Client: The target is the M10 family metallopeptidase C-terminal domain-containing protein from Pseudomonas.

Target sequence: MTTYASPPSSGQWIRPGFSAPEFRGTKADESLAPKTNLPNVMVGGGGADHLFSPEGETTFKYNRLSDSLSTRSDIIFSFRPERDKVDISDMLWEEGIDKINYVGDGEKLKNVGDGFLRVDNTMRITTLRVKVNEHGPDFMVKIDGRSVNKDHIIDSKNKLFVPSGLYW

Starting minibinder: ESPLDKFAKAIREQLGVNNPDEELKEMIRNFLKKVGEEKGYSEEEAIKYVEDSGSAELLIAVRNELQ

Backbone model:
């Protein structure tokens, strides 16, 4: 029959445990807009960055508090709730916090570990904010969109390791 | 309540600023004018653009002007 399709080469893409591409910014304020359709990780680094999600499944990873401060926060654009995540687990771990304690609507962040995920419907922006110390600025990132909820936030290393729904 | 009133209130809340509404509205009008010039939009079309998809761009523009 016709030969339009070649069989894939065995082992061509088979690398158990391969890492997703990682796109890193610097400590400066910058815009990061990689082009890829592959699952990937974006790390804005320090500064108040504008991060544009590419076509591929993207994890926006925050490793330290200074990566997105309440006084100078990142904004994430083109976030797709059905496939993108924000991962703050390493930052929280470094600050001694095992997960976010989500406070109620309108409640202030009183204790270290308290956080919220709040939507402003006029600006169509969701704010993730976590108190990580007694006296300094909070961790904060703004996400363009209104459909971001707790399922899109990775706040614990245990969630990253669960093989299939066991870590709840 | 005008769209500009809603935008000014939301921007004040998002940025944590105390600027008077009329200062924020002037910045919003400047952004809408820029959108109109860039995209060939009327003012009403520029407002709709912001309401539908351009609100984060507006927020950035105002944040930059206040700094």
């Amino acid at each position: 029959m016709t030969t339009y399709a070649s069989p894939p080469s065995s082992g061509q893409w088979i690398r158990p445990g391969f890492s997703a591409p990682e796109f890193r910014g610097t400590k400066a304020d910058e815009s990061l807009a990689p082009k890829t359709n592959l699952p990937n990780v974006m790390v804005g680094g320090g500064g108040a960055d504008h991060l544009f999600s590419p076509e591929g499944e993207t994890t926006f990873k925050y490793n330290r508090l200074s990566d997105s401060l309440s006084t100078r926060s990142d904004i994430i654009f083109s976030f797709r709730p059905e496939r993108d995540k924000v991962d703050i687990s390493d930052m929280l771990w470094e600050e001694g916090i095992d997960k976010i304690n989500y406070v109620g609507d309108g409640e202030k962040l009183k204790n270290v570990g308290d956080g919220f995920l709040r939507v402003d419907n006029t600006m169509r922006i969701t704010t993730l904010r976590v108190k990580v110390n007694e006296h300094g600025p909070d961790f904060m990132v703004k996400i363009d969109g209104r459909s971001v909820n707790k399922d899109h936030i990775i706040d614990s290393k245990n969630k990253l390791f669960v093989p299939s729904g066991l870590y709840w | 309540e005008s769209p500009l009133d809603k935008f000014a209130k939301a921007i004040r809340e998002q940025l944590g600023v105390n600027n008077p509404d009329e200062e924020l509205k002037e910045m919003i009008r400047n952004f809408l004018k820029k959108v109109g010039e860039e995209k060939g939009y009327s003012e009403e079309e520029a407002i709709k653009y912001v309401e539908d998809s351009g609100s984060a761009e507006l927020l950035i523009a105002v944040r930059n002007e206040l700094q």

Consultant: All structures and changes in binding discussed here are a computational model's predictions, not measurements.

Client: What does the first step, K6A with Q14Y and S55Y, do?

Consultant: It ranks lower than the starting design, which remains the template. The binder's Gln14 hydrogen-bonds to the target's Asp120 and Lys142, its Ser55 bonds to the backbone of target Met123, and its Lys6 only grazes Thr122. The variant cannot be placed reliably. Bulky tyrosines may disrupt those bonds, but no single substitution can be blamed.

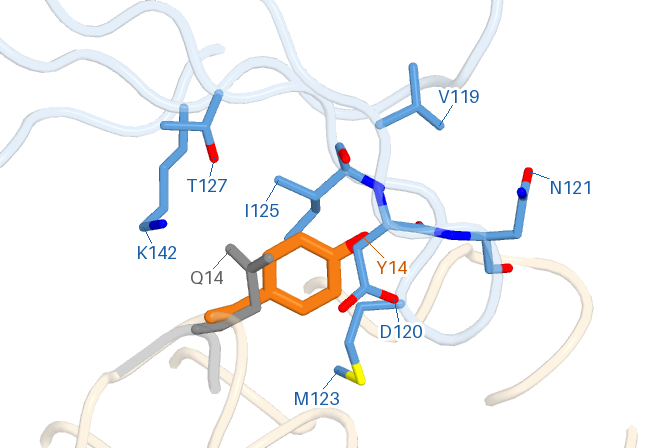
Q14Y laid onto the template's pose near Asp120, Met123 and Lys142, with the old side chain gray, the new one orange and target residues blue. Only one of the repeated predictions is pictured each time, with dashes for its possible hydrogen bonds; some don't hold up in repeat predictions, and the text doesn't count them.

Client: What about K6H, I11L and Q67W?

Consultant: This also ranks lower. In the template, binder Ile11 rests against the target's Met123, while Lys6 and Gln67 just brush target Thr122 and Arg72. The variant's position is uncertain, leaving no new contacts to explain the drop.

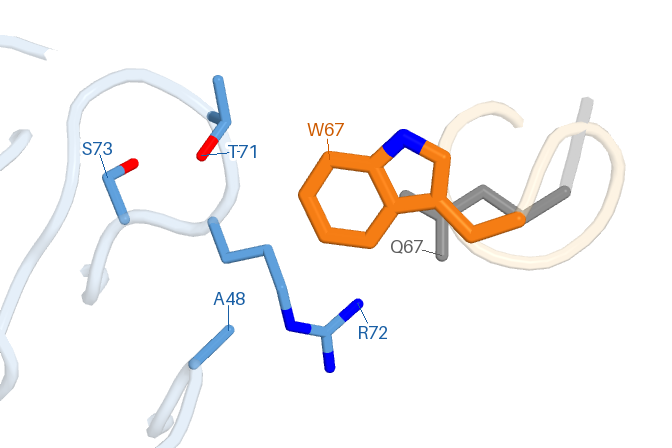
Q67W near the target's Ala48, Arg72 and Ser73.

Client: And F7Y, A10K and Q14H, all in the first helix?

Consultant: That design is predicted to bind far more tightly and becomes the template. Tyr7 keeps the phenylalanine's contact with target Thr122 and also reaches Met123. Lys10 lies against both, as alanine did, and adds a salt bridge to target Asp120. His14 preserves the hydrogen bonds to Asp120 and Lys142, and its ring gains contact with Met123 and Ile125.

Nearby, binder Lys6 settles against Thr122, and binder Glu13 no longer has its negative charge close to Asp120. Better charge pairing and fuller packing probably both help, though the substitutions share the credit.

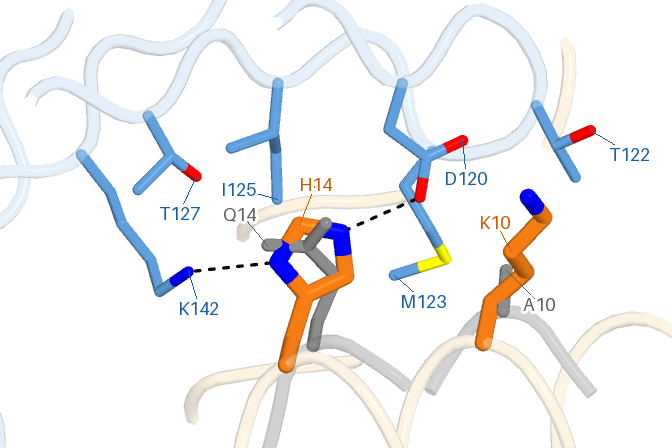
Q14H and A10K among the target's Asp120, Thr122, Met123, Ile125 and Lys142.

Client: How do I11W, D52Y and A56M fare?

Consultant: They rank far lower, with no dependable binding arrangement. In the template, Ile11 touches target Met123, the backbone of Asp52 bonds to target Arg124, and Ala56 nestles against target Phe77, Ile125 and Asp144. Every replacement is larger, so crowding is plausible.

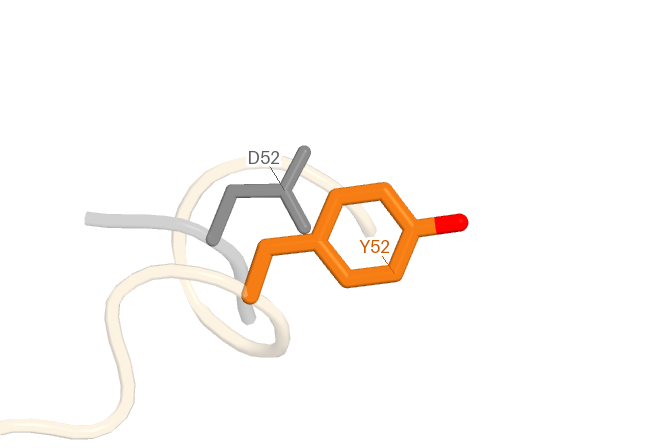
D52Y laid onto the template's pose, with no target residue close enough to be drawn.

Client: What happens with K10E alone?

Consultant: Predicted binding is much weaker, and the model cannot settle on a placement. Lys10 pairs with the target's Asp120, so glutamate would turn attraction into repulsion. This suggests that charge matters here, although it doesn't show how much lysine gained over the original alanine.

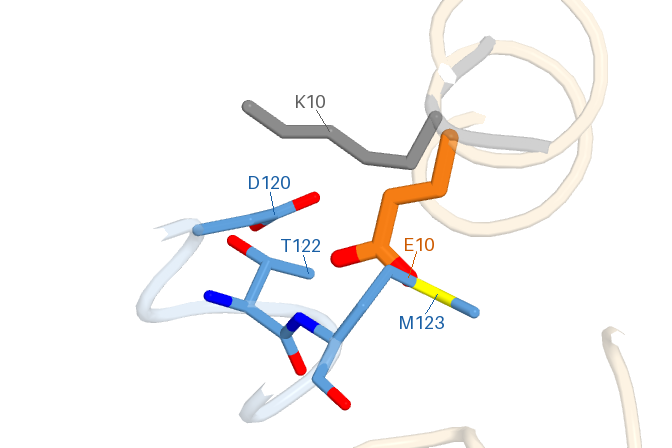
K10E laid onto the template's pose beside the target's Asp120, Thr122 and Met123.

Client: Next is K6N with S55T and Q67E.

Consultant: The combination ranks far lower. Asn6 only skims target Thr122, where lysine made firmer contact. Thr55 retains serine's contact and hydrogen bond with target Met123, and Glu67 gains a salt bridge to target Arg72. These contacts don't readily explain so large a fall, but a new salt bridge evidently doesn't guarantee a better ranking.

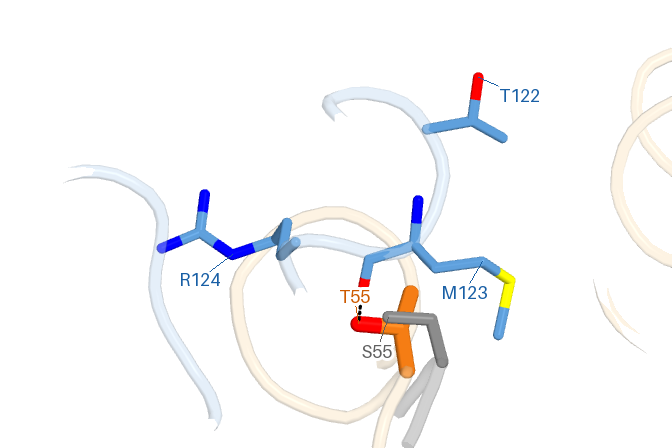
S55T beside the target's Thr122, Met123 and Arg124.

Client: What of Y7A, S53F and A56T?

Consultant: Much weaker binding is predicted, and the pose is unreliable. Ala7 lacks the ring that covers target Thr122 and Met123. Phe53 adds bulk to a loop where serine hardly meets target Arg124 and Asp144, and Thr56 puts a branched, polar group by target Phe77 and Ile125. Any of these could contribute.

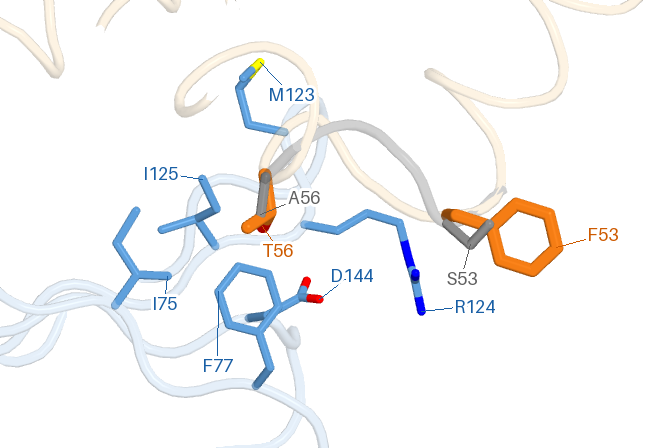
A56T and S53F laid onto the template's pose near the target's Phe77, Arg124, Ile125 and Asp144.

Client: And A56S by itself?

Consultant: It ranks far below the template. Ser56, in the fourth helix, still touches target Phe77 and Asp144 and gains a hydrogen bond to Asp144, but loses contact with Ile125. Binder Arg63 also picks up target Ile75. My inference is that this partly hydrophobic spot prefers a plain methyl, and the new bond doesn't repay the cost of shielding a hydroxyl from water.

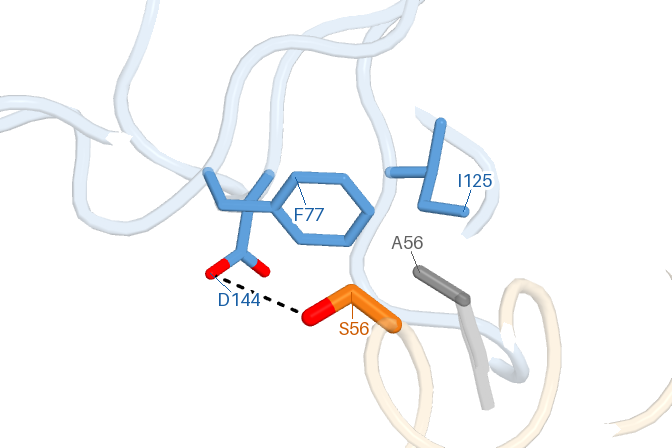
A56S among the target's Phe77, Ile125 and Asp144.

Client: What does K6Y do?

Consultant: The design is predicted to bind much more weakly. Lys6 lies against target Thr122, and with tyrosine there is no trustworthy pose to compare. Histidine, asparagine and alanine appeared here only alongside other substitutions, so this is the clearest evidence for keeping lysine, though the reason is unclear.

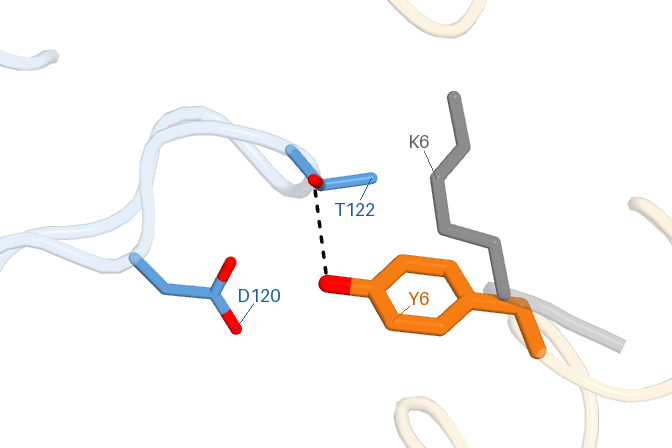
K6Y near the target's Asp120 and Thr122.

Client: How about I60V?

Consultant: This ranks higher, so Val60 joins the template. Isoleucine touches the target's His50, Ile75 and Phe77, while valine, one carbon smaller, keeps His50 and Phe77 and gives up Ile75. A lost contact doesn't itself explain a gain, but the smaller hydrophobic group may let the fourth helix sit more comfortably against these strands.

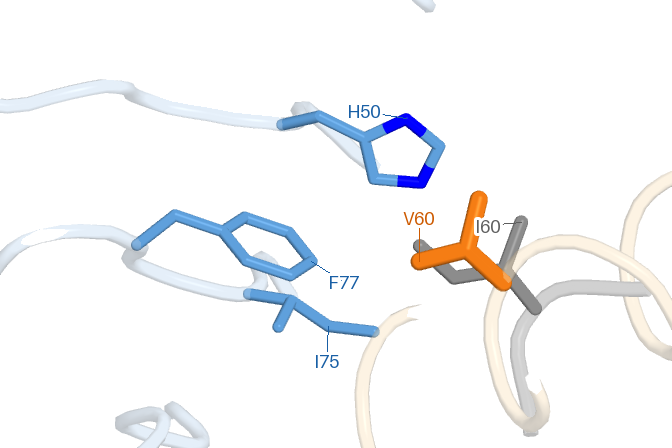
I60V facing the target's His50, Ile75 and Phe77.

Client: What follows from Y7H?

Consultant: Weaker predicted binding. His7 still meets target Met123 but not Thr122. The binder's Lys6 also loses Thr122, its His14 loses Met123, and its Ser55 no longer bonds to the Met123 backbone. The larger tyrosine ring seems to help seat both helices around this target loop.

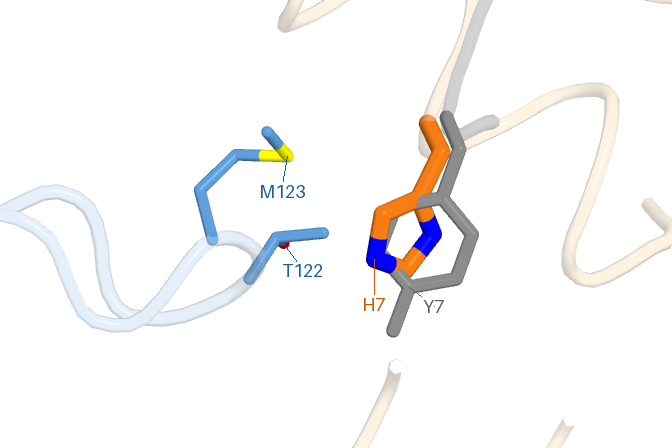
Y7H beside the target's Thr122 and Met123.

Client: And R63V, further along the fourth helix?

Consultant: The ranking falls sharply. Arg63 hydrogen-bonds to target His50 and the backbone of Ser73. Valine touches His50 but has no side-chain donor for either bond. Binder Leu59 gains contact with target Ile75, which apparently doesn't compensate.

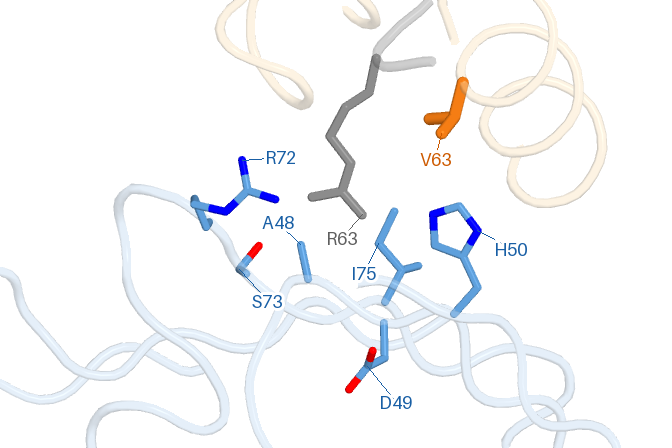
R63V near the target's His50, Ser73 and Ile75.

Client: What about S55Y, A56I and R63K together?

Consultant: They rank far lower, and the binder's placement becomes uncertain. Tyr55 and Ile56 add bulk where small residues sit close to target Met123 and Phe77, respectively. Lys63 keeps the charge but lacks arginine's broad guanidinium group for bonding to target His50 and Ser73. Their separate effects can't be resolved.

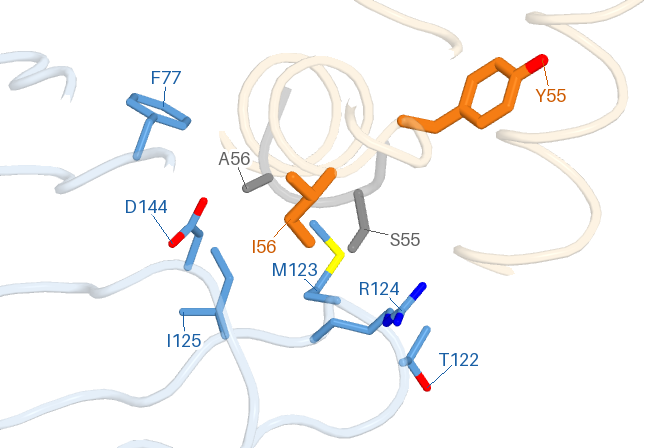
A56I and S55Y near the target's Phe77, Met123, Ile125 and Asp144.

Client: What is the effect of L59Q?

Consultant: The predicted binding weakens greatly, with no convincing pose. Leu59 makes a hydrophobic contact with target Ile125. Glutamine is similar in size, but its polar amide would probably be poorly accommodated against that hydrocarbon side chain.

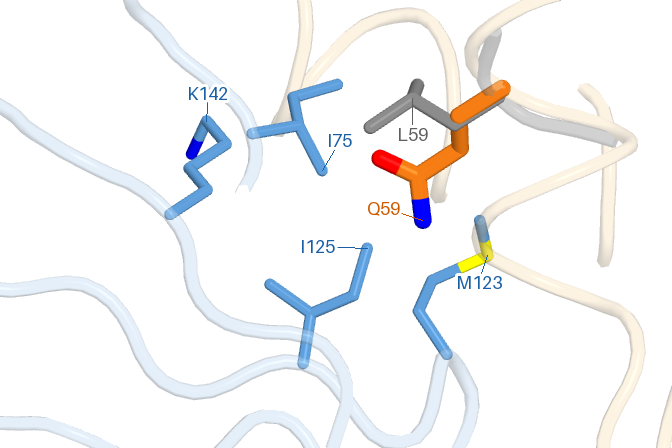
L59Q laid onto the template's pose near the target's Ile75, Met123, Ile125 and Lys142.

Client: How do H14W, A56Y and R63S compare?

Consultant: They rank far lower and yield no reliable complex. Trp14 probably cannot reproduce histidine's bonds to both Asp120 and Lys142 on the target. Tyr56 may crowd target Phe77 and Ile125, and Ser63 is likely too short to reach target His50 and Ser73. All are plausible causes.

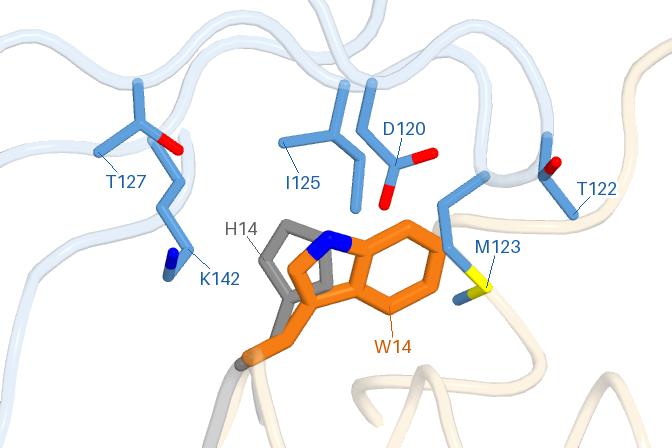
H14W laid onto the template's pose among the target's Asp120, Met123, Ile125 and Lys142.

Client: And R63Y?

Consultant: It too is predicted to bind far more weakly. Tyrosine rests against target His50, but despite its hydroxyl it makes neither of arginine's hydrogen bonds. Together with the valine result, this suggests that simply touching His50 is not enough.

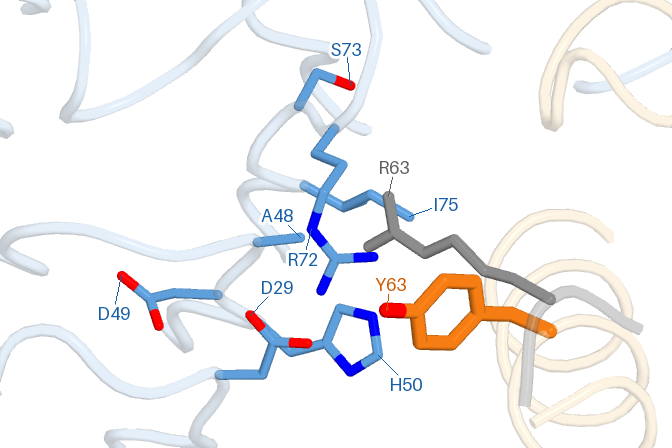
R63Y near the target's His50, Arg72, Ser73 and Ile75.

Client: Which design is best overall?

Consultant: The one carrying F7Y, A10K, Q14H and I60V. It ranks far above the starting design, and its interface is predicted with confidence.

Final sequence: ESPLDKYAKKIREHLGVNNPDEELKEMIRNFLKKVGEEKGYSEEEAIKYVEDSGSAELLVAVRNELQ

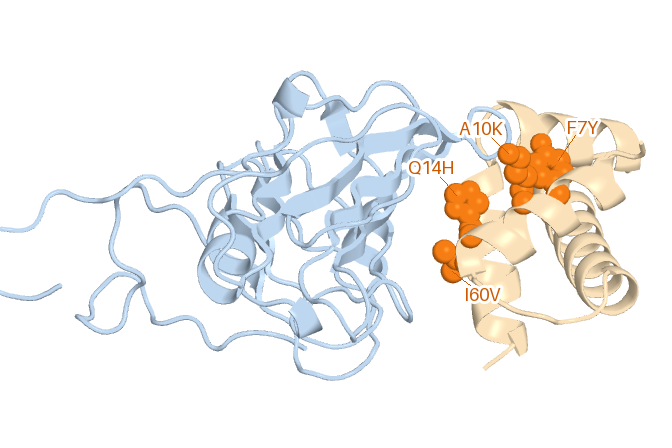
The final complex, with the target pale blue, the binder pale orange and the side chains that differ from the start as orange spheres.

Client: So what does this target want from a binder?

Consultant: The predictions favor two helices gripping the target's Thr122 and Met123 loop and the neighboring strands. In the binder's first helix, they favor Lys6 against Thr122, a large aromatic ring such as Tyr7 over Thr122 and Met123, and positive Lys10 opposite Asp120. Ile11 touches Met123, and His14 combines packing with hydrogen bonds to Asp120 and Lys142, though neither position is varied alone.

Binder Asp52 and Ser55 add hydrogen bonds to target Arg124 and Met123. Along the fourth helix, the predictions favor small, nonpolar Ala56 by target Phe77 and Ile125, hydrophobic Leu59 against Ile125, compact Val60 against His50 and Phe77, and long Arg63 donating hydrogen bonds to His50 and Ser73.

They argue against tyrosine at binder position 6, histidine at 7, negative charge at 10, polar groups at 56 or 59, and giving up the hydrogen bonds at 63. Extra bulk at 55 or 56 also looks unfavorable, although that evidence comes only from combined substitutions.